Mutational analysis of a minibinder against a cyanobacterial tRNA-specific adenosine deaminase

The surface covered by the binder consisted of several β-strands, the loops beside them and a short stretch of helix, all belonging to the tRNA-specific adenosine deaminase of an unclassified member of the Cyanobacteriota. The 70-residue minibinder met this surface mainly through its first two helices. All structures and changes in binding described here were computed, and none was measured.

Target sequence: MDRAIEVAQQALPGDVPVGCIILDNSHQVISEGWNRRELDNSIIAHAEMLAIQQANEKLGQWRLQACTLVVTLEPCPMCASAIIQARIGQVVFGAWDPVVGALGSATDLRQLYWPGKPLADCGLQVLGGIEEARCRQLLTSFFEEKR

Starting binder sequence: MWRIIIEEGLKEPDNKRVGEQLIEIIKFNLRMTKKKKDKIEMLETIIELAKEAKFEMIVLAASEELAKLA

Predicted structure:
Amino acid sequence: MDRAIEVAQQALPGDVPVGCIILDNSHQVISEGWNRRELDNSIIAHAEMLAIQQANEKLGQWRLQACTLVVTLEPCPMCASAIIQARIGQVVFGAWDPVVGALGSATDLRQLYWPGKPLADCGLQVLGGIEEARCRQLLTSFFEEKR
Amino acid sequence: MWRIIIEEGLKEPDNKRVGEQLIEIIKFNLRMTKKKKDKIEMLETIIELAKEAKFEMIVLAASEELAKLA
């Protein structure tokens, strides 16, 4: 989580500071992404989407099996779907997102992709609320500075 | 594989919601492990890490799972 928080701080002043890293099975960081919606004029330029794309390019494949994705904010429905479709095995996230969070808050896309299975038995393992206060502080500080 | 997500969770030793999620993750990884020897090794490692982190909820849960294999 510490590395993802550092990565979040690389977002430009106009972008919400969300940071994402992807780790391989050997604990090596293989990709990093931060929110670039305003920078790139692209609604899909979320931290998770950019980290996944880099990992795909680095490994030369679309499957990210045995990878762990670590992100400072609970993934939205777009990113949660991308994480599942990329076959990522594990997600760790910081702040819960009650508005649009799609891995346990507003909804849980594991119910869509593994219908009828308990969440604990789905193909994606999820751990939320890690360093939640620090991850939430990134967002709070950003919006206070934008005033 | 399971070690990354467990180690991240163990950084939050006073967080009940994290602990509950970790217990389910531990149980999942036990179900996916075929050999009893490998299950025991996993649980012994988790217990050691949880004791070091002072995450009592996880120490107790992992110890209970280990006892079931006896």

Each variant was made from, and compared with, the best design then available, termed the parent. Mutations always refer to the binder and were carried forward only where stated.

(1) I4L and E8K altered helix 1, where I4 lay against target L23, H27 and T68, and E8 hydrogen-bonded to the backbone of target M1. With these mutations, predicted binding went down. L4 kept H27 and T68 but lost L23, K8 only grazed the target, and binder I5 lost target Q125. Either the poorer packing or the charge reversal could have been responsible.

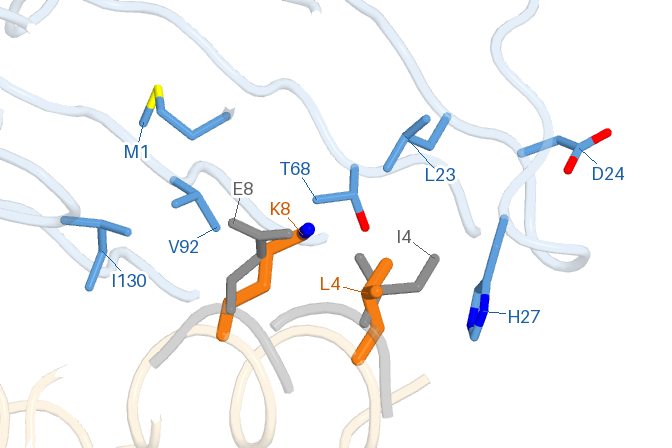
I4L and E8K near target M1, L23, H27 and T68, with old side chains in gray, new ones in orange and target residues in blue. In every panel, a dashed line is a polar contact in that particular model; only those that persist from model to model count as bonds in the text.

(2) I4Y replaced the same isoleucine against target L23, H27 and T68, while E24Q changed a helix 2 residue that only brushed target A120. Predicted binding by this variant surpassed that of the parent, and both mutations were carried forward. Y4 and Q24 kept their predecessors' partners. Among other shifts, binder Q21 gained target W96, binder I25 gained target Q125, and binder E8 lost its hydrogen bond. The aromatic ring may have covered its patch more fully, although neither mutation was tested alone.

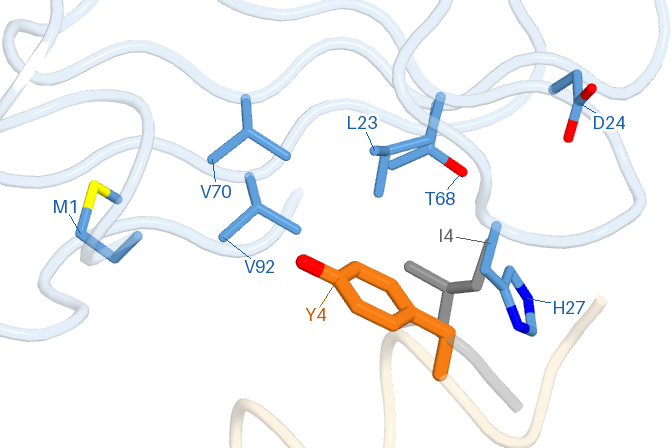
I4Y with target L23, H27, T68 and V70.

(3) I5Y changed a helix 1 residue resting on target Q90, V92 and L127, and E12L changed a loop residue hydrogen-bonded to the backbone of target E131. The predicted effect was strongly unfavorable for binding. The variant could not be placed reliably on the target. Tyrosine may have been too bulky against the strands, and a leucine side chain cannot form hydrogen bonds.

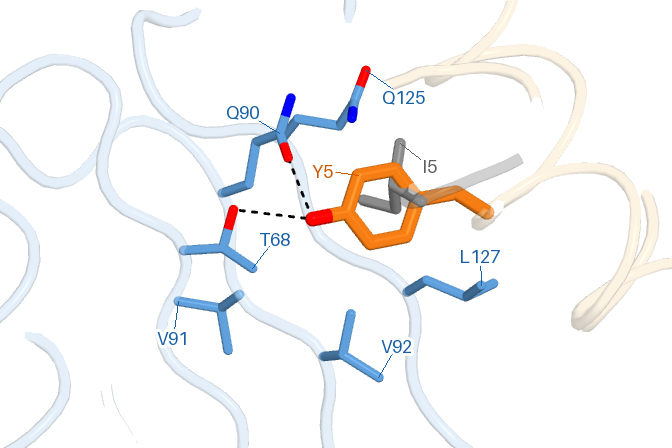
I5Y with target Q90, V92, Q125 and L127.

(4) E8S shortened a helix 1 residue that now only skimmed target M1, L127 and I130. Judged against the parent, the variant's modelled hold on the target was much looser. S8 retained only a faint contact with I130, the binder's N-terminal contacts rearranged, and binder I25 lost target Q125. The contacts of E8 itself did not explain so large a loss, and its charge or its support of the helix may have mattered.

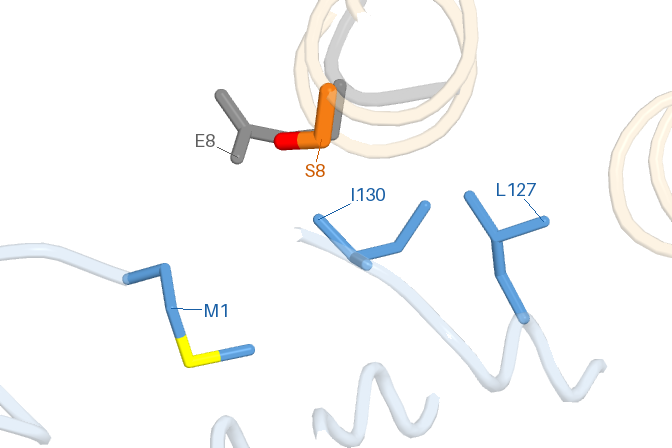
E8S with target M1, L127 and I130.

(5) E12R and R31E each reversed a charge. E12 had bonded to the backbone of target E131, while R31, in helix 2, formed a salt bridge with target D121 and a hydrogen bond to the backbone of target A120. The predicted consequence was greatly weakened binding. R12 found no lasting partner, and E31 placed a negative charge near D121. Lost anchoring of the loop and repulsion between carboxylates were both plausible causes.

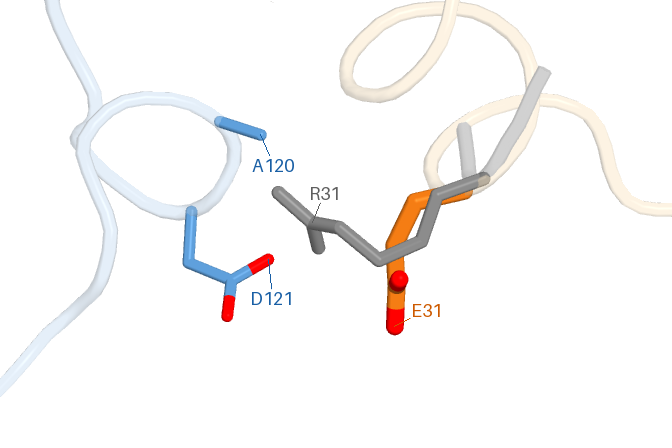
R31E with target A120 and D121.

(6) E8S, at the lightly engaged helix 1 position, was combined with I25V, which trimmed a helix 2 residue lying against target Q125 and L127. The pair was predicted to make the design bind the target far worse. No dependable bound arrangement emerged. Because E8S alone had been very damaging, the cost of removing a methyl group at position 25 could not be judged.

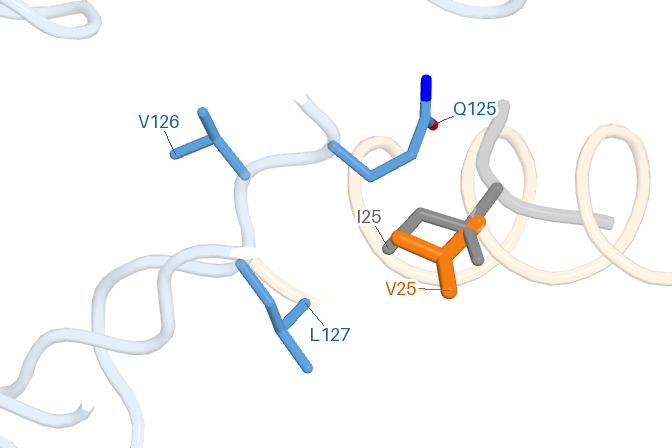
I25V with target Q125, V126 and L127.

(7) V18A reduced a helix 2 side chain that sat against target I130. With this mutation, predicted binding fell sharply. The position of the binder on the target became uncertain. Alanine was probably too short to supply the hydrophobic contact that valine had made with this target loop.

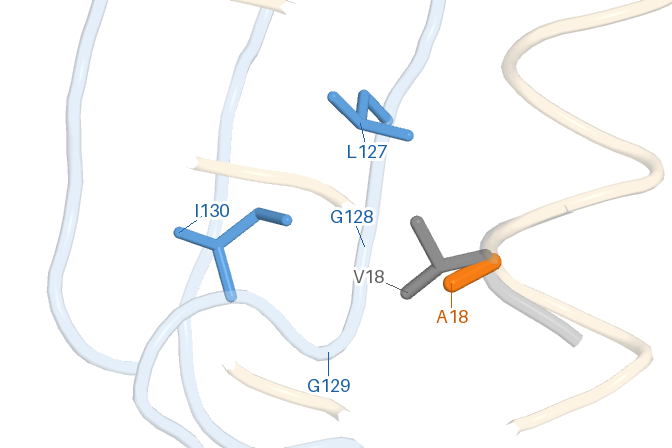
V18A, superimposed on the parent's pose, with target L127, G128, G129 and I130.

(8) M1K replaced the binder's first residue, which made a backbone hydrogen bond with target Q90, and Y4S removed the ring covering target L23, H27 and T68. Computed binding by this variant trailed far behind that of the parent. K1 scarcely reached Q90, and S4 hydrogen-bonded to H27 but gave up L23 and T68. The new bond probably could not compensate for the lost packing, though the lysine may also have contributed.

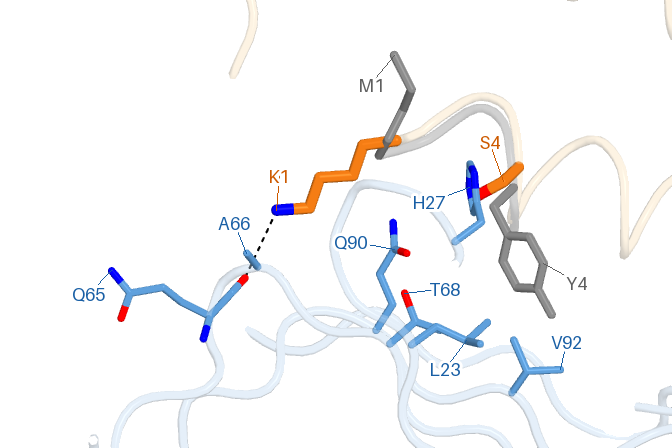
Y4S and M1K with target L23, H27, T68 and Q90.

(9) L60R introduced a charge in helix 4, at a residue with no persistent contact with the target. The predicted effect was essentially neutral for binding. R60 likewise stayed out of the interface, which presumably explained why so different a side chain was tolerated.

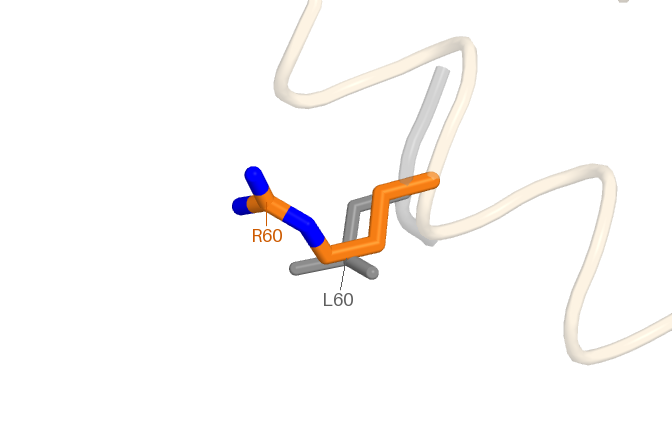
L60R, with no target residue near enough to be drawn.

(10) R31N replaced the arginine that paired with target D121 and bonded to the backbone of target A120. Relative to the parent, the variant's predicted hold was neither appreciably firmer nor looser. N31 hydrogen-bonded to D121, while binder I25 lost target Q125. The salt bridge thus appeared dispensable when a neutral hydrogen-bond donor took its place, a role the glutamate of variant 5 could not have filled.

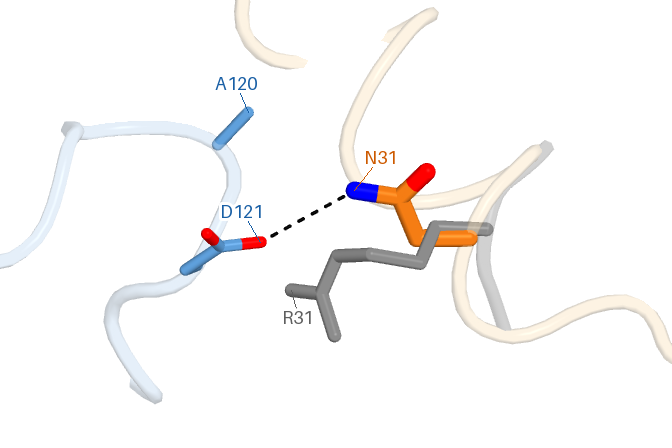
R31N with target A120 and D121.

(11) F28T exchanged a helix 2 ring lying on target A120 and Q125 for a small polar side chain. The computed consequence was weakened binding. T28 formed a hydrogen bond to the backbone of A120, but the ring's packing disappeared, as did that of binder I25 on target Q125 and binder R31 on target D121. Broad surface contact seemed to be worth more here than an added polar bond.

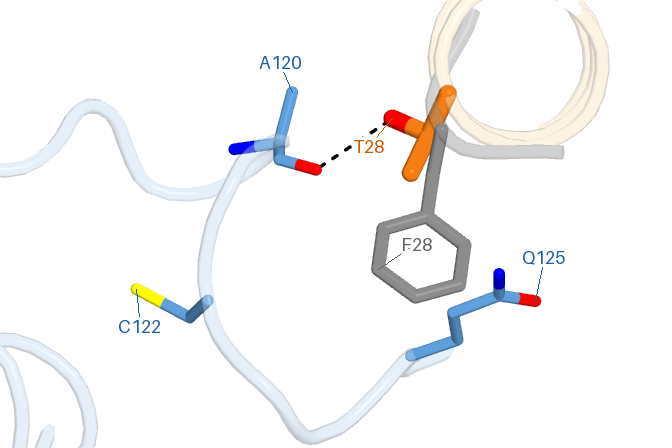
F28T with target A120, C122 and Q125.

(12) M1Q altered the terminal residue bonded through its backbone to target Q90. It was paired with Q21W in helix 2, where glutamine contacted target W96 and L127 and hydrogen-bonded to the backbone of target G128. Together they made the design bind far worse in the prediction. Q1 kept its bond and reached target A66, whereas W21 lay against target W96, V126 and L127 without bonding to G128. Losing that bond was a likely cause, although it was not isolated.

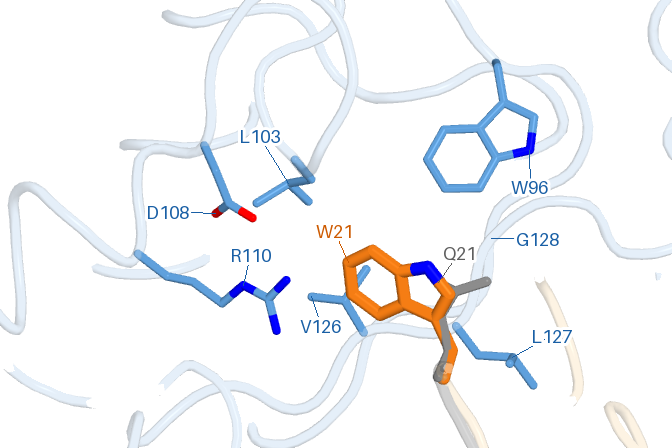
Q21W with target W96, V126, L127 and G128.

(13) M1S placed a small polar residue at the binder's N terminus, where methionine had made the backbone hydrogen bond with target Q90. Predicted binding went up, and this variant became the parent. S1 only brushed Q90, while binder E12 regained packing against target I130. These contacts did not readily explain the gain, since the I130 contact had also appeared in poorer variants, but they suggested that the bond to Q90 was unnecessary.

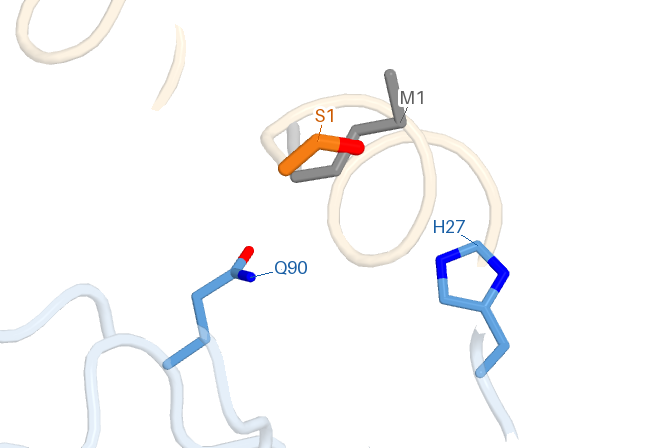
M1S with target H27 and Q90.

(14) E12D shortened the loop residue that reached target I130 and the backbone of E131, and I25W enlarged the residue resting on target Q125 and L127. Predicted binding by this variant fell well short of that of the parent. D12 had no stable contact, W25 engaged target Q90 instead of the former partners, binder I5 lost target V92 and L127, and binder Y4 lost target T68. Aspartate was probably too short, and the indole may have displaced helix 1.

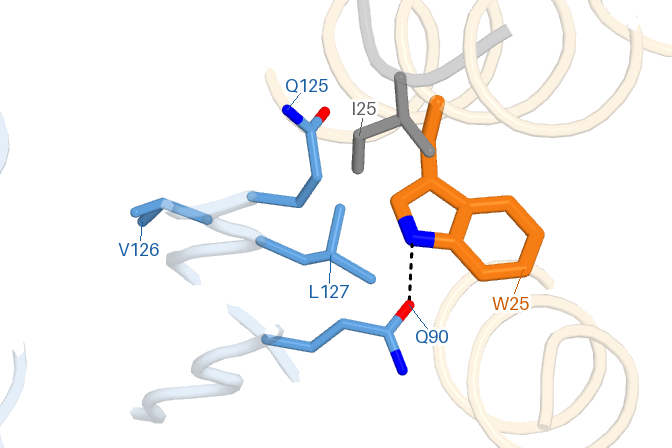
I25W with target Q90, Q125 and L127.

(15) R17F and Q21Y changed helix 2 residues that both touched target W96, with Q21 also contacting target L127 and hydrogen-bonding to the backbone of G128. The modelled effect was highly unfavorable for binding. F17 stayed against W96, and Y21 hydrogen-bonded to W96 while lying along target V126 to G128. As with tryptophan at position 21, the backbone bond was lost, which again suggested its importance, though removal of the arginine may have shared the blame.

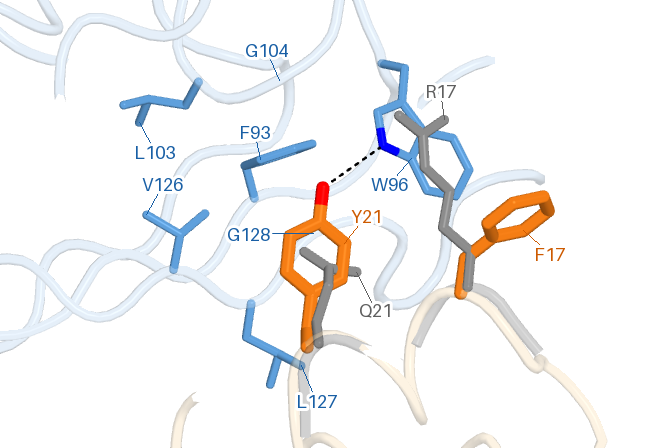
Q21Y and R17F with target W96, V126, L127 and G128.

(16) Y4S removed the ring from target L23, H27 and T68, while Q21M replaced the glutamine engaged with target W96, L127 and G128. Compared with the parent, the variant's expected hold on the target was far looser. No reliable complex was obtained. Methionine approximates glutamine in size but lacks its amide, so the variant probably sacrificed both the bond to G128 and the packing at position 4.

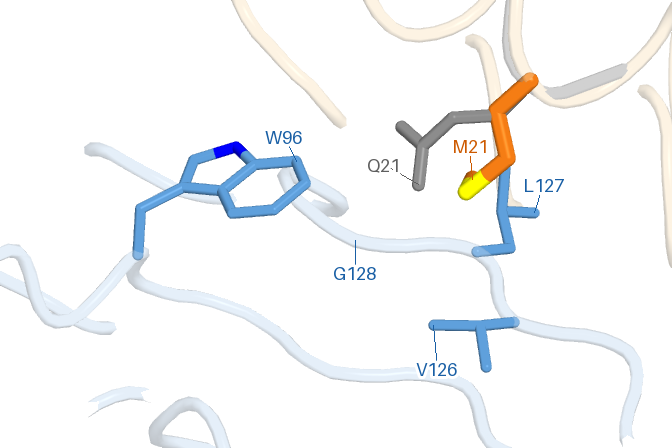
Q21M, superimposed on the parent's pose, with target W96, V126, L127 and G128.

(17) I25M and F28Y altered adjacent turns of helix 2, where I25 touched target Q125 and L127 and F28 touched target A120 and Q125. The predicted consequence was weaker binding. M25 retained only L127, Y28 traded A120 for target D121, and binder N29 lost a hydrogen bond to Q125. Even these conservative changes apparently disturbed the fit around Q125, though their effects could not be separated.

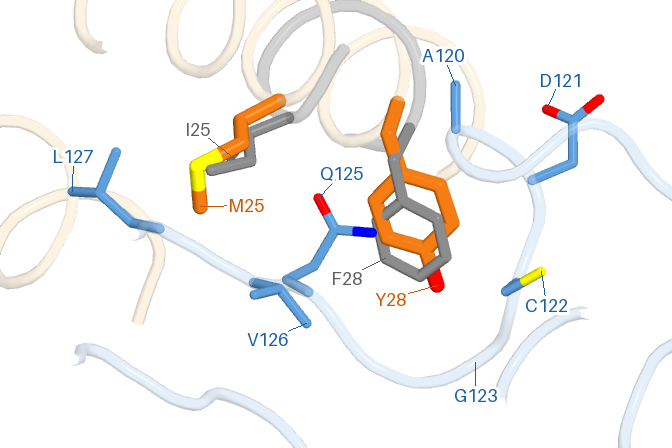
F28Y and I25M with target A120, D121, Q125 and L127.

(18) G9I added a branched side chain in helix 1, where glycine had made only glancing contact with target L127 and I130. It was predicted to make the design bind the target much worse. The binder could no longer be positioned with confidence. Glycine probably allowed a close approach that left no room for isoleucine, although disruption of the binder's own fold was also possible.

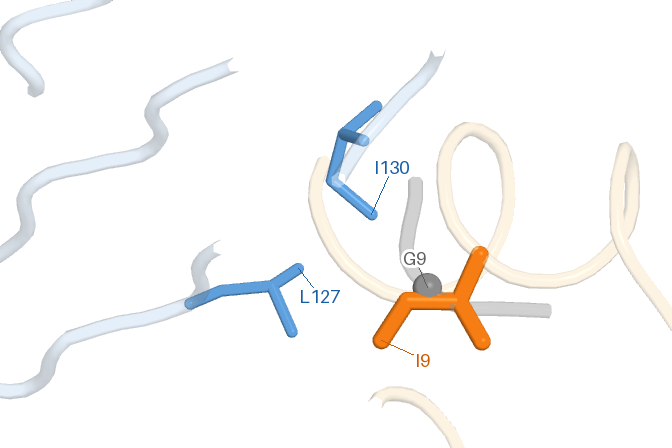
G9I with target L127 and I130.

The best design overall was variant 13, which carried M1S, I4Y and E24Q. It had a confidently modelled interface and was predicted to bind far better than the starting design.

Final binder sequence: SWRYIIEEGLKEPDNKRVGEQLIQIIKFNLRMTKKKKDKIEMLETIIELAKEAKFEMIVLAASEELAKLA

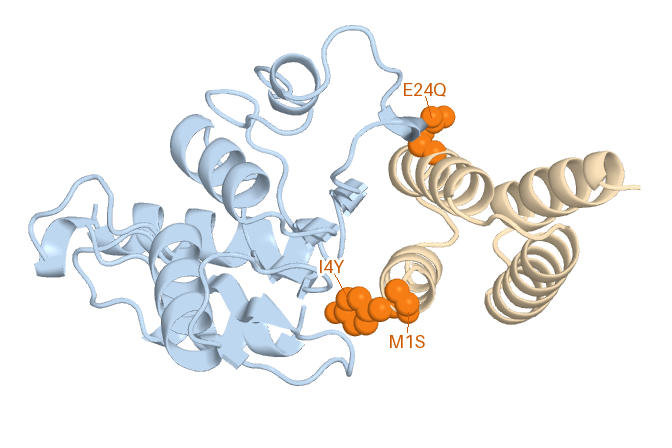
The final complex, with the target in pale blue, the binder in pale orange and the side chains changed by M1S, I4Y and E24Q as orange spheres.

Taken together, the predictions favored closely fitted aliphatic side chains over the target's hydrophobic center, with binder I5, L22 and I25 on target L127 and binder V18 on target I130. Aromatic rings suited the flanks, with Y4 over target L23, H27 and T68 and F28 over target A120 and Q125. The preferred designs also had polar side chains able to reach the target backbone, Q21 to G128 and E12 to E131, although these positions were only ever mutated alongside others. Binder R17 on target W96 and binder N29 on target Q125 added further contacts, and either arginine or asparagine served at position 31, opposite target D121.

The predictions further favored serine over methionine at binder position 1, and the retention of E8 and G9 despite their sparse contacts. They disfavored small side chains at positions 18 and 28 and, on the weaker evidence of paired mutations, serine at 4, aromatic residues at 5, 21 or 25, replacement of E12, and a negative charge facing target D121.